Side-chain swaps in a minibinder against a Mesorhizobium plasmid stabilization protein

Target sequence: MSYRVFFSRSAEEDFLSIIDFIAADNPARAFSFVDDLQRRVVELLAAFPKSGRSYGSFRYTVFGNYVVAYDIDETSKAVYVLLVSEGHRLWREVLDGRT

Starting binder, a 94-residue minibinder: KKKKKKDDDYWVYTVGDNDDDLIGYLKHQKKIVGHILKRMYENGDGDDDDFEEVIKDYVEHVGKRVPDNEISRKRIKEIEEELKEFVKELKKRQ

Predicted starting complex, target first:
Amino acid sequence: MSYRVFFSRSAEEDFLSIIDFIAADNPARAFSFVDDLQRRVVELLAAFPKSGRSYGSFRYTVFGNYVVAYDIDETSKAVYVLLVSEGHRLWREVLDGRT
Amino acid sequence: KKKKKKDDDYWVYTVGDNDDDLIGYLKHQKKIVGHILKRMYENGDGDDDDFEEVIKDYVEHVGKRVPDNEISRKRIKEIEEELKEFVKELKKRQ
């Protein structure tokens, strides 16, 4: 069973912010880093969307230093990634504000 | 309580094996690379070789991610040329 994984506009903006941070030091590597992160997110969540920890009606999981928060729509078999944040940030408050 | 309205959002792409997912993935990653190239230009970072390296990294990276078929190769080549033209246009606007 495989879910389709979608990234919200806000999550896309989160990736662009990560790009800006990395590209300040290493622009040639910023693309591959974010693409690798997105791929790992899709690979895990397409196969095992329920493996993330609960946060209210949402779930989250960790990839290195990044927290990825998402929602599962069982009717459409889709995962919606709502936030990508460094784990030390107050990402729960940010997620609550987006939802 | 979450309130995600599908009608109100820019949608979301996914990475998958079908043609629609492939096209969406390539478009999204082109957007990311375009963002990097624009920031490099705005900051005065990098020479022509550095811009070419960023585009080369895109082509190599996405080429490994997608199925090796005629549709993928054609679209990647088209995007590569679009990114090269984008860089030329950035530099003309000095």

The site on this plasmid stabilization protein was largely helical. It combined hydrophobic residues, including L16, I19 and F31, with the acidic E12, D20, D35 and D36, and was flanked by a strand carrying F6 and F7. The binder faced it with its first two helices and an N-terminal loop. Every structure and outcome here was computed, and no binding was measured.

Trial 1. In this binder, I32V left predicted binding about the same. The binder's I32, in helix 1, lay against target I19 and F31, and valine reached both despite being a carbon shorter. That extra carbon apparently contributed little, and the starting design was retained.

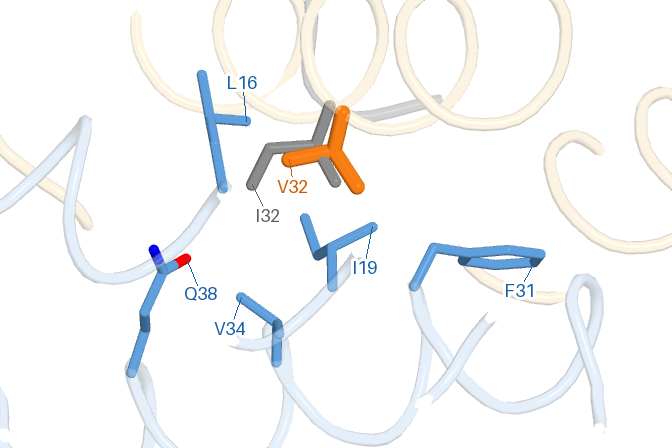
The I32V swap near target I19 and F31, with the old side chain in gray, the new one in orange and target residues in blue. Each close-up shows one of several predicted models, with close polar atoms joined by dashes; the text goes by what most predictions agree on, which may be fewer bonds.

Trial 2. Against the target, the K31S/V33I variant was predicted to perform worse than the starting design. In binder helix 1, K31 had formed a salt bridge with target E12, and V33 had touched target F31. Serine removes a charge and isoleucine adds bulk, but the variant could not be placed reliably on the target, and neither swap could be singled out. Both were dropped.

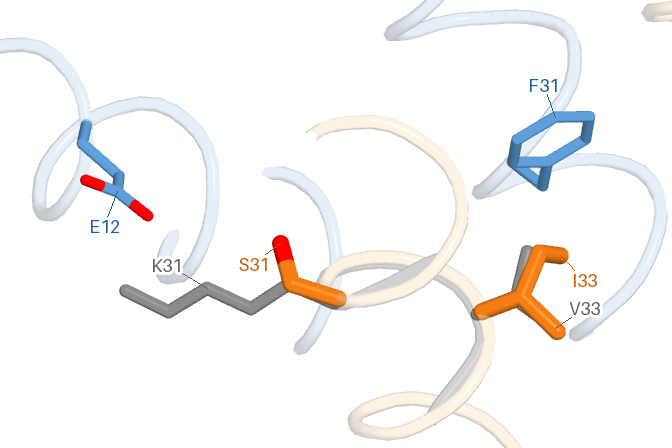
The K31S/V33I swaps, shown with target E12 and F31.

Trial 3. The R65E variant bound more weakly in the prediction than the starting design. The binder's R65, in helix 2, had formed salt bridges with target D35 and D36, although it also lay near the positive target R39. The variant had no dependable bound arrangement. Glutamate would plausibly be repelled by the aspartates that arginine had attracted, so R65 stayed.

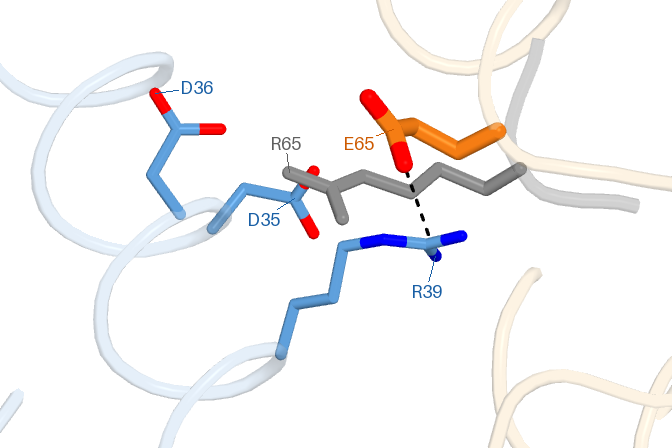
The R65E swap, shown with target D35, D36 and R39.

Trial 4. After H61S, the predicted affinity was far higher. The binder's H61, in helix 2, had touched target F31, S32 and D35 and hydrogen-bonded to D35 and D36. Serine kept only the contacts with F31 and S32. However, binder D57, a turn away, now met target A28 and hydrogen-bonded to the side chain and backbone of target S32. The smaller residue may have let the helix settle more snugly, outweighing losses that included the bridge from binder K31 to target E12. This became the best design so far.

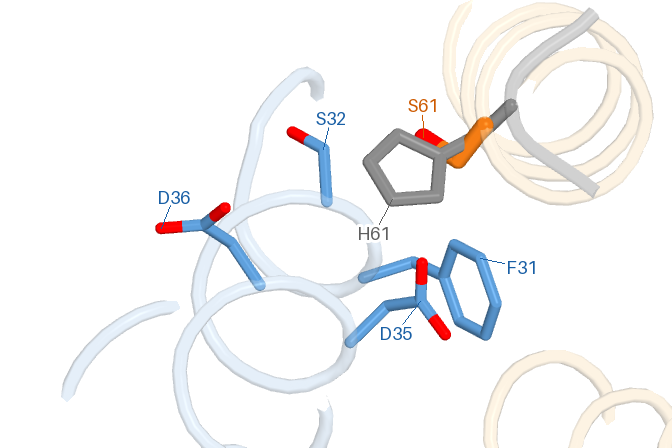
The H61S swap, shown with target F31, S32, D35 and D36.

Trial 5. For the R39E/E53V variant, the computed affinity declined. The binder's R39, in helix 1, had formed a salt bridge with target D20, and glutamate put like charges together there. Position 53, in helix 2, only grazed target A28 with either side chain, while binder D57 lost close contact with target A28 and S32. The charge reversal seemed the likelier cause, though it was not tried alone. Neither swap was kept.

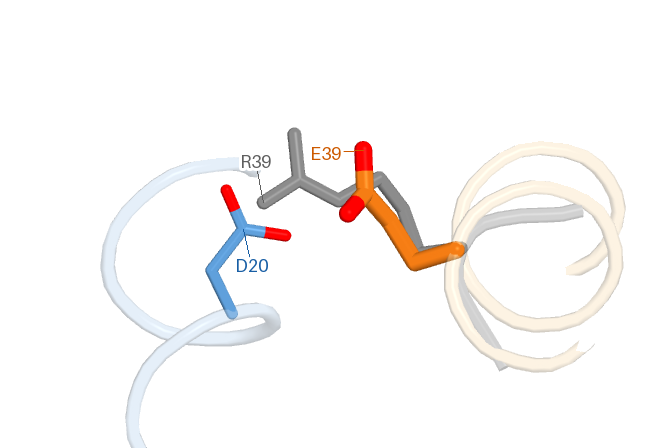
The R39E swap, shown with target D20.

Trial 6. In this binder, Q29K reduced predicted binding. The binder's Q29, in helix 1, had rested on target F31 and hydrogen-bonded to D35 and Q38. Lysine still reached these residues and made a salt bridge with D35. Yet binder Y25 lost its hydrogen bond to that aspartate, and binder V54 and D57 slipped away from target P27 and A28. The new charge pair may not have repaid the disturbance around it, and glutamine stayed.

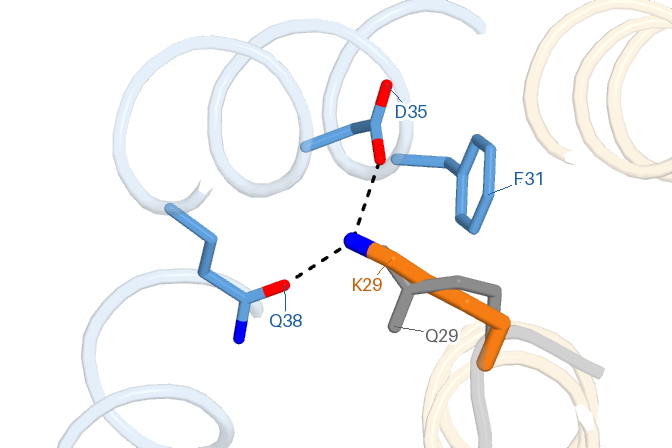
The Q29K swap, shown with target F31, D35 and Q38.

Trial 7. The K5Q/Y13E variant was predicted to perform far worse than the best design so far. Both positions lay in the binder's N-terminal loop, where neither K5 nor Q5 had a lasting target contact. Binder Y13 had nestled among target F7, Q38, R39 and V42, whereas glutamate turned to target F6 and a salt bridge with R4. The backbone hydrogen bonds from binder D9 to target R9 and from binder W11 to target F7 also vanished. Losing the ring probably unseated the loop, though the swaps were not separated. Both were discarded.

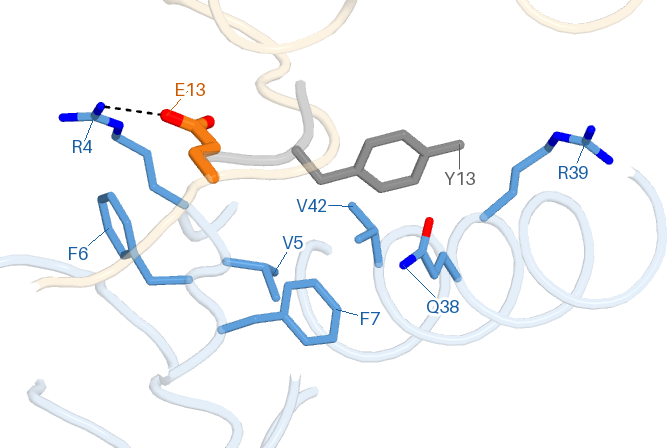
The Y13E swap, shown with target residues including R4, F6, F7, Q38, R39 and V42.

Trial 8. Modelled binding of the Y10F/W11R variant was far weaker than that of the best design so far. In the same binder loop, F10 kept the tyrosine's contacts with target F6, F7, S8 and Y80 and added L82. Binder R11 preserved the backbone hydrogen bond to target F7, but lost the tryptophan's packing against that residue and brought a positive charge near target R9. This made W11R the more suspect swap, without clearing Y10F, and neither was carried forward.

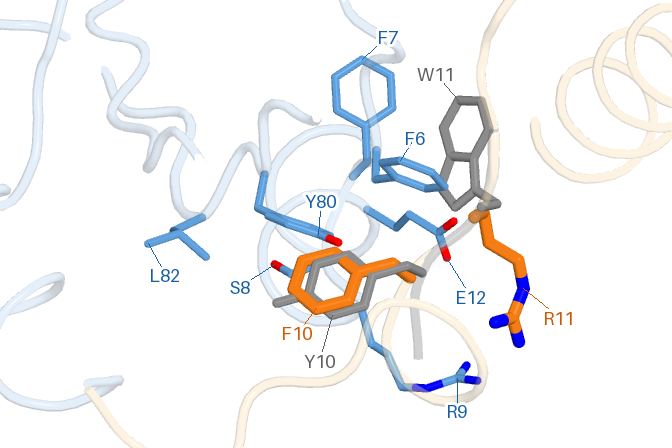
The Y10F/W11R swaps, shown with target F6, F7, S8, R9, E12, Y80 and L82.

Trial 9. After Y58F, the predicted affinity was higher. Both rings at this position in binder helix 2 lay against target F31, so the contacts did not explain the gain. One possibility is that the tyrosine hydroxyl, which had no hydrogen bond to the target, was costly to bury beside a hydrophobic ring. Y58F joined H61S in the best design so far.

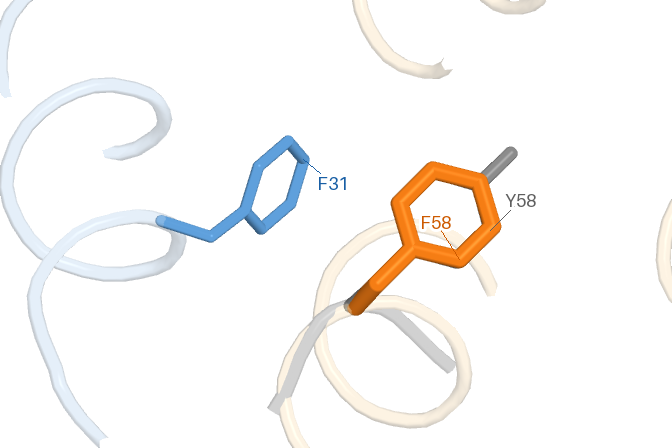
The Y58F swap, shown with target F31.

Trial 10. For the Y25E/D57H variant, the computed affinity fell steeply. Binder Y25, in helix 1, had hydrogen-bonded to target D35, and binder D57, in helix 2, had touched target A28 and hydrogen-bonded to S32. No trustworthy complex emerged for the variant. Glutamate could have been repelled by D35, and histidine could have fitted poorly beside S32, but their shares of the loss were unknown. Both swaps were rejected.

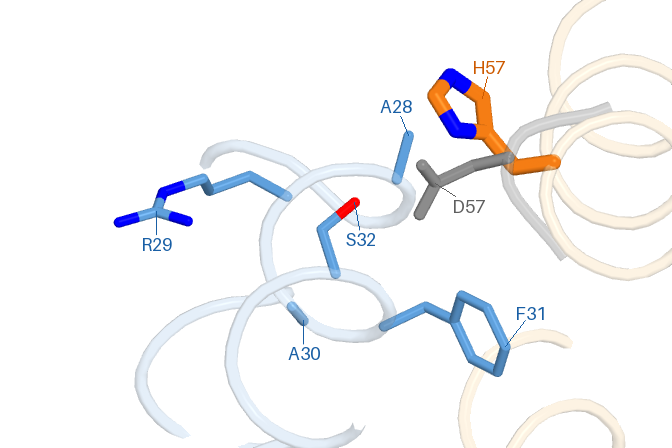
The D57H swap, shown with target A28, R29, A30, F31 and S32.

Trial 11. In this binder, V15G did not appreciably alter predicted binding. Neither valine nor glycine at this binder loop position made a persistent contact with the target. The extra backbone freedom of glycine seemed to be tolerated in this particular sequence, but it brought no advantage, and valine was retained.

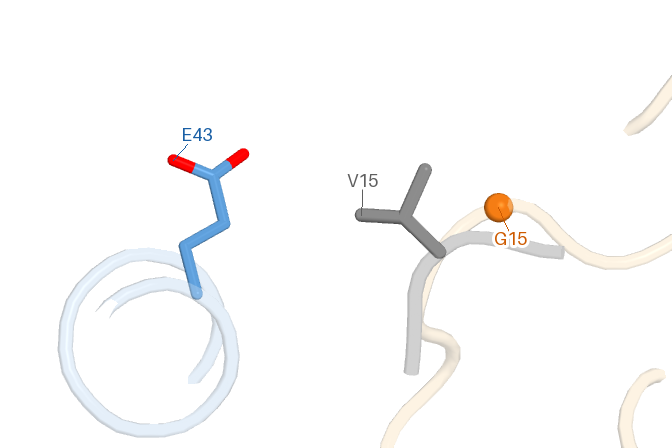
The V15G swap, shown with target E43.

Trial 12. Against the target, the I71L variant was predicted to perform on par with the best design so far. The position lay in binder helix 3, away from the interface, and neither side chain engaged the target. Exchanging hydrophobic residues of equal size there probably changed little, and the swap was not kept.

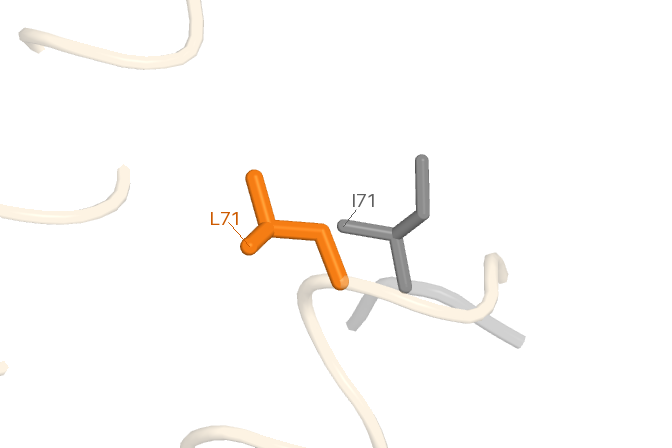
The I71L swap, with no target residue near enough to be drawn.

Trial 13. The I36F/S61K variant bound far more weakly in the prediction than the best design so far. In binder helix 1, F36 touched target I19, A30 and F31, as isoleucine had. In helix 2, K61 gave up the serine's contact with target F31 and only brushed D35. The binder shifted on the target, and its Y25 and Q29 lost their hydrogen bonds to target D35. Added bulk at either position could have displaced the helices, and both swaps were dropped.

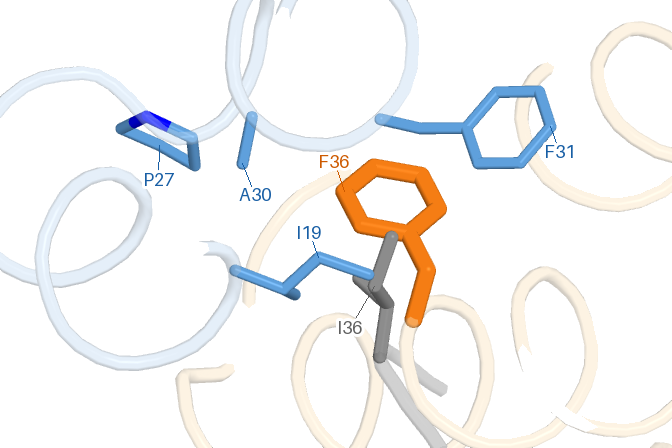
The I36F swap, shown with target I19, P27, A30 and F31.

Trial 14. After V12Q/I32R, the predicted affinity was higher. In the binder loop, Q12 touched target F6 just as valine had. In helix 1, R32 kept the isoleucine's contacts with target I19 and F31 while adding a salt bridge to E12 and a hydrogen bond to Q38. Arginine can lay its hydrocarbon stem on a nonpolar patch and reach polar partners with its tip. That may have outweighed losses such as the bridge from binder D21 to target R4, although neither swap was tested alone. Both entered the best design so far.

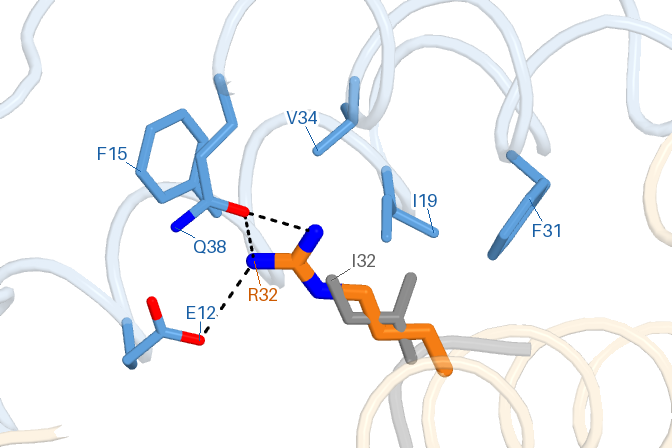
The I32R swap, shown with target E12, F15, I19, F31, V34 and Q38.

Trial 15. For V15G, now made in the design carrying Q12 and R32, the computed affinity declined. Binder position 15 still had no stable target contact. Some packing was gained elsewhere, but binder D9 lost its salt bridge to target R9, and binder D57 and S61 lost close contact with target S32. Given the neutral result in trial 11, the cost of a more flexible loop may depend on the surrounding sequence. Valine stayed.

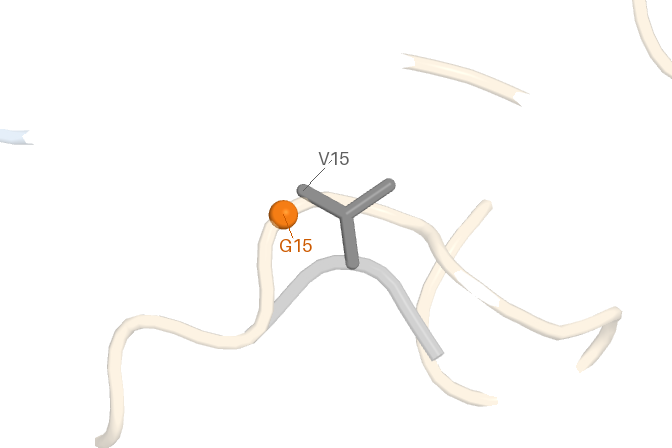
The V15G swap, with no target residue within drawing range.

Trial 16. In this binder, K5Y left predicted binding essentially unchanged. The lysine in the binder's N-terminal loop had no lasting partner, whereas tyrosine lay against target D71, Y80 and L82 and hydrogen-bonded to D71. The contacts did not explain why this brought no gain, and the swap was not adopted.

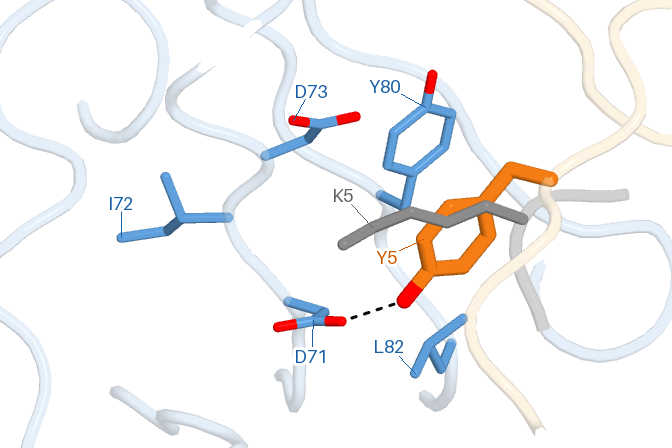
The K5Y swap, shown with target D71, I72, D73, Y80 and L82.

The best design overall came from trial 14 and carried V12Q/I32R/Y58F/H61S. It was predicted to bind far better than the starting design, with a confidently modelled interface.

Final binder: KKKKKKDDDYWQYTVGDNDDDLIGYLKHQKKRVGHILKRMYENGDGDDDDFEEVIKDFVESVGKRVPDNEISRKRIKEIEEELKEFVKELKKRQ

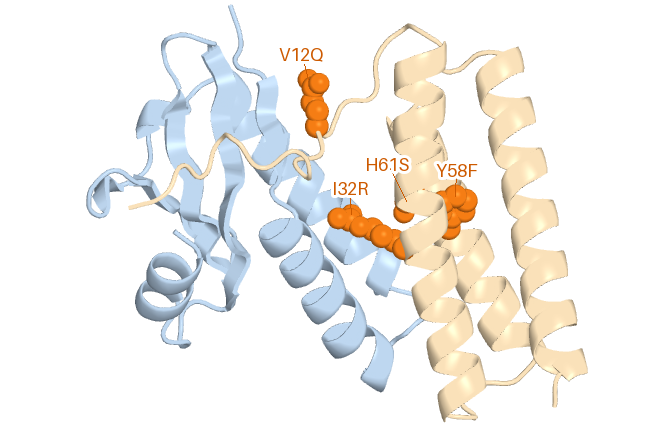
The final complex, with the target in pale blue, the binder in pale orange and side chains that differ from the start as orange spheres.

The predictions favored a binder that covered target F31 and I19 with nonpolar surface, supplied by binder I36, F58, V62 and the stem of R32. Around that patch, they favored positive side chains facing the target's acids: binder R32 at target E12, binder R39 at D20, and binder R65 at D35 and D36. Binder Y25 and Q29 offered neutral hydrogen bonds to target D35, while a small residue at binder position 61 appeared to let D57 reach target S32. In the binder loop, the preferred design kept aromatic Y10, W11 and Y13 along the target strand around F7, with W11 bonding through its backbone.

The predictions disfavored variants with glutamate facing target D20, D35 or D36, lysine at binder position 29, added bulk at positions 36 and 61 together, or charged residues in place of binder W11 or Y13, though several of these swaps were only tried in pairs. A new contact did not guarantee stronger predicted binding, and each swap had to be judged by its effect on the whole interface.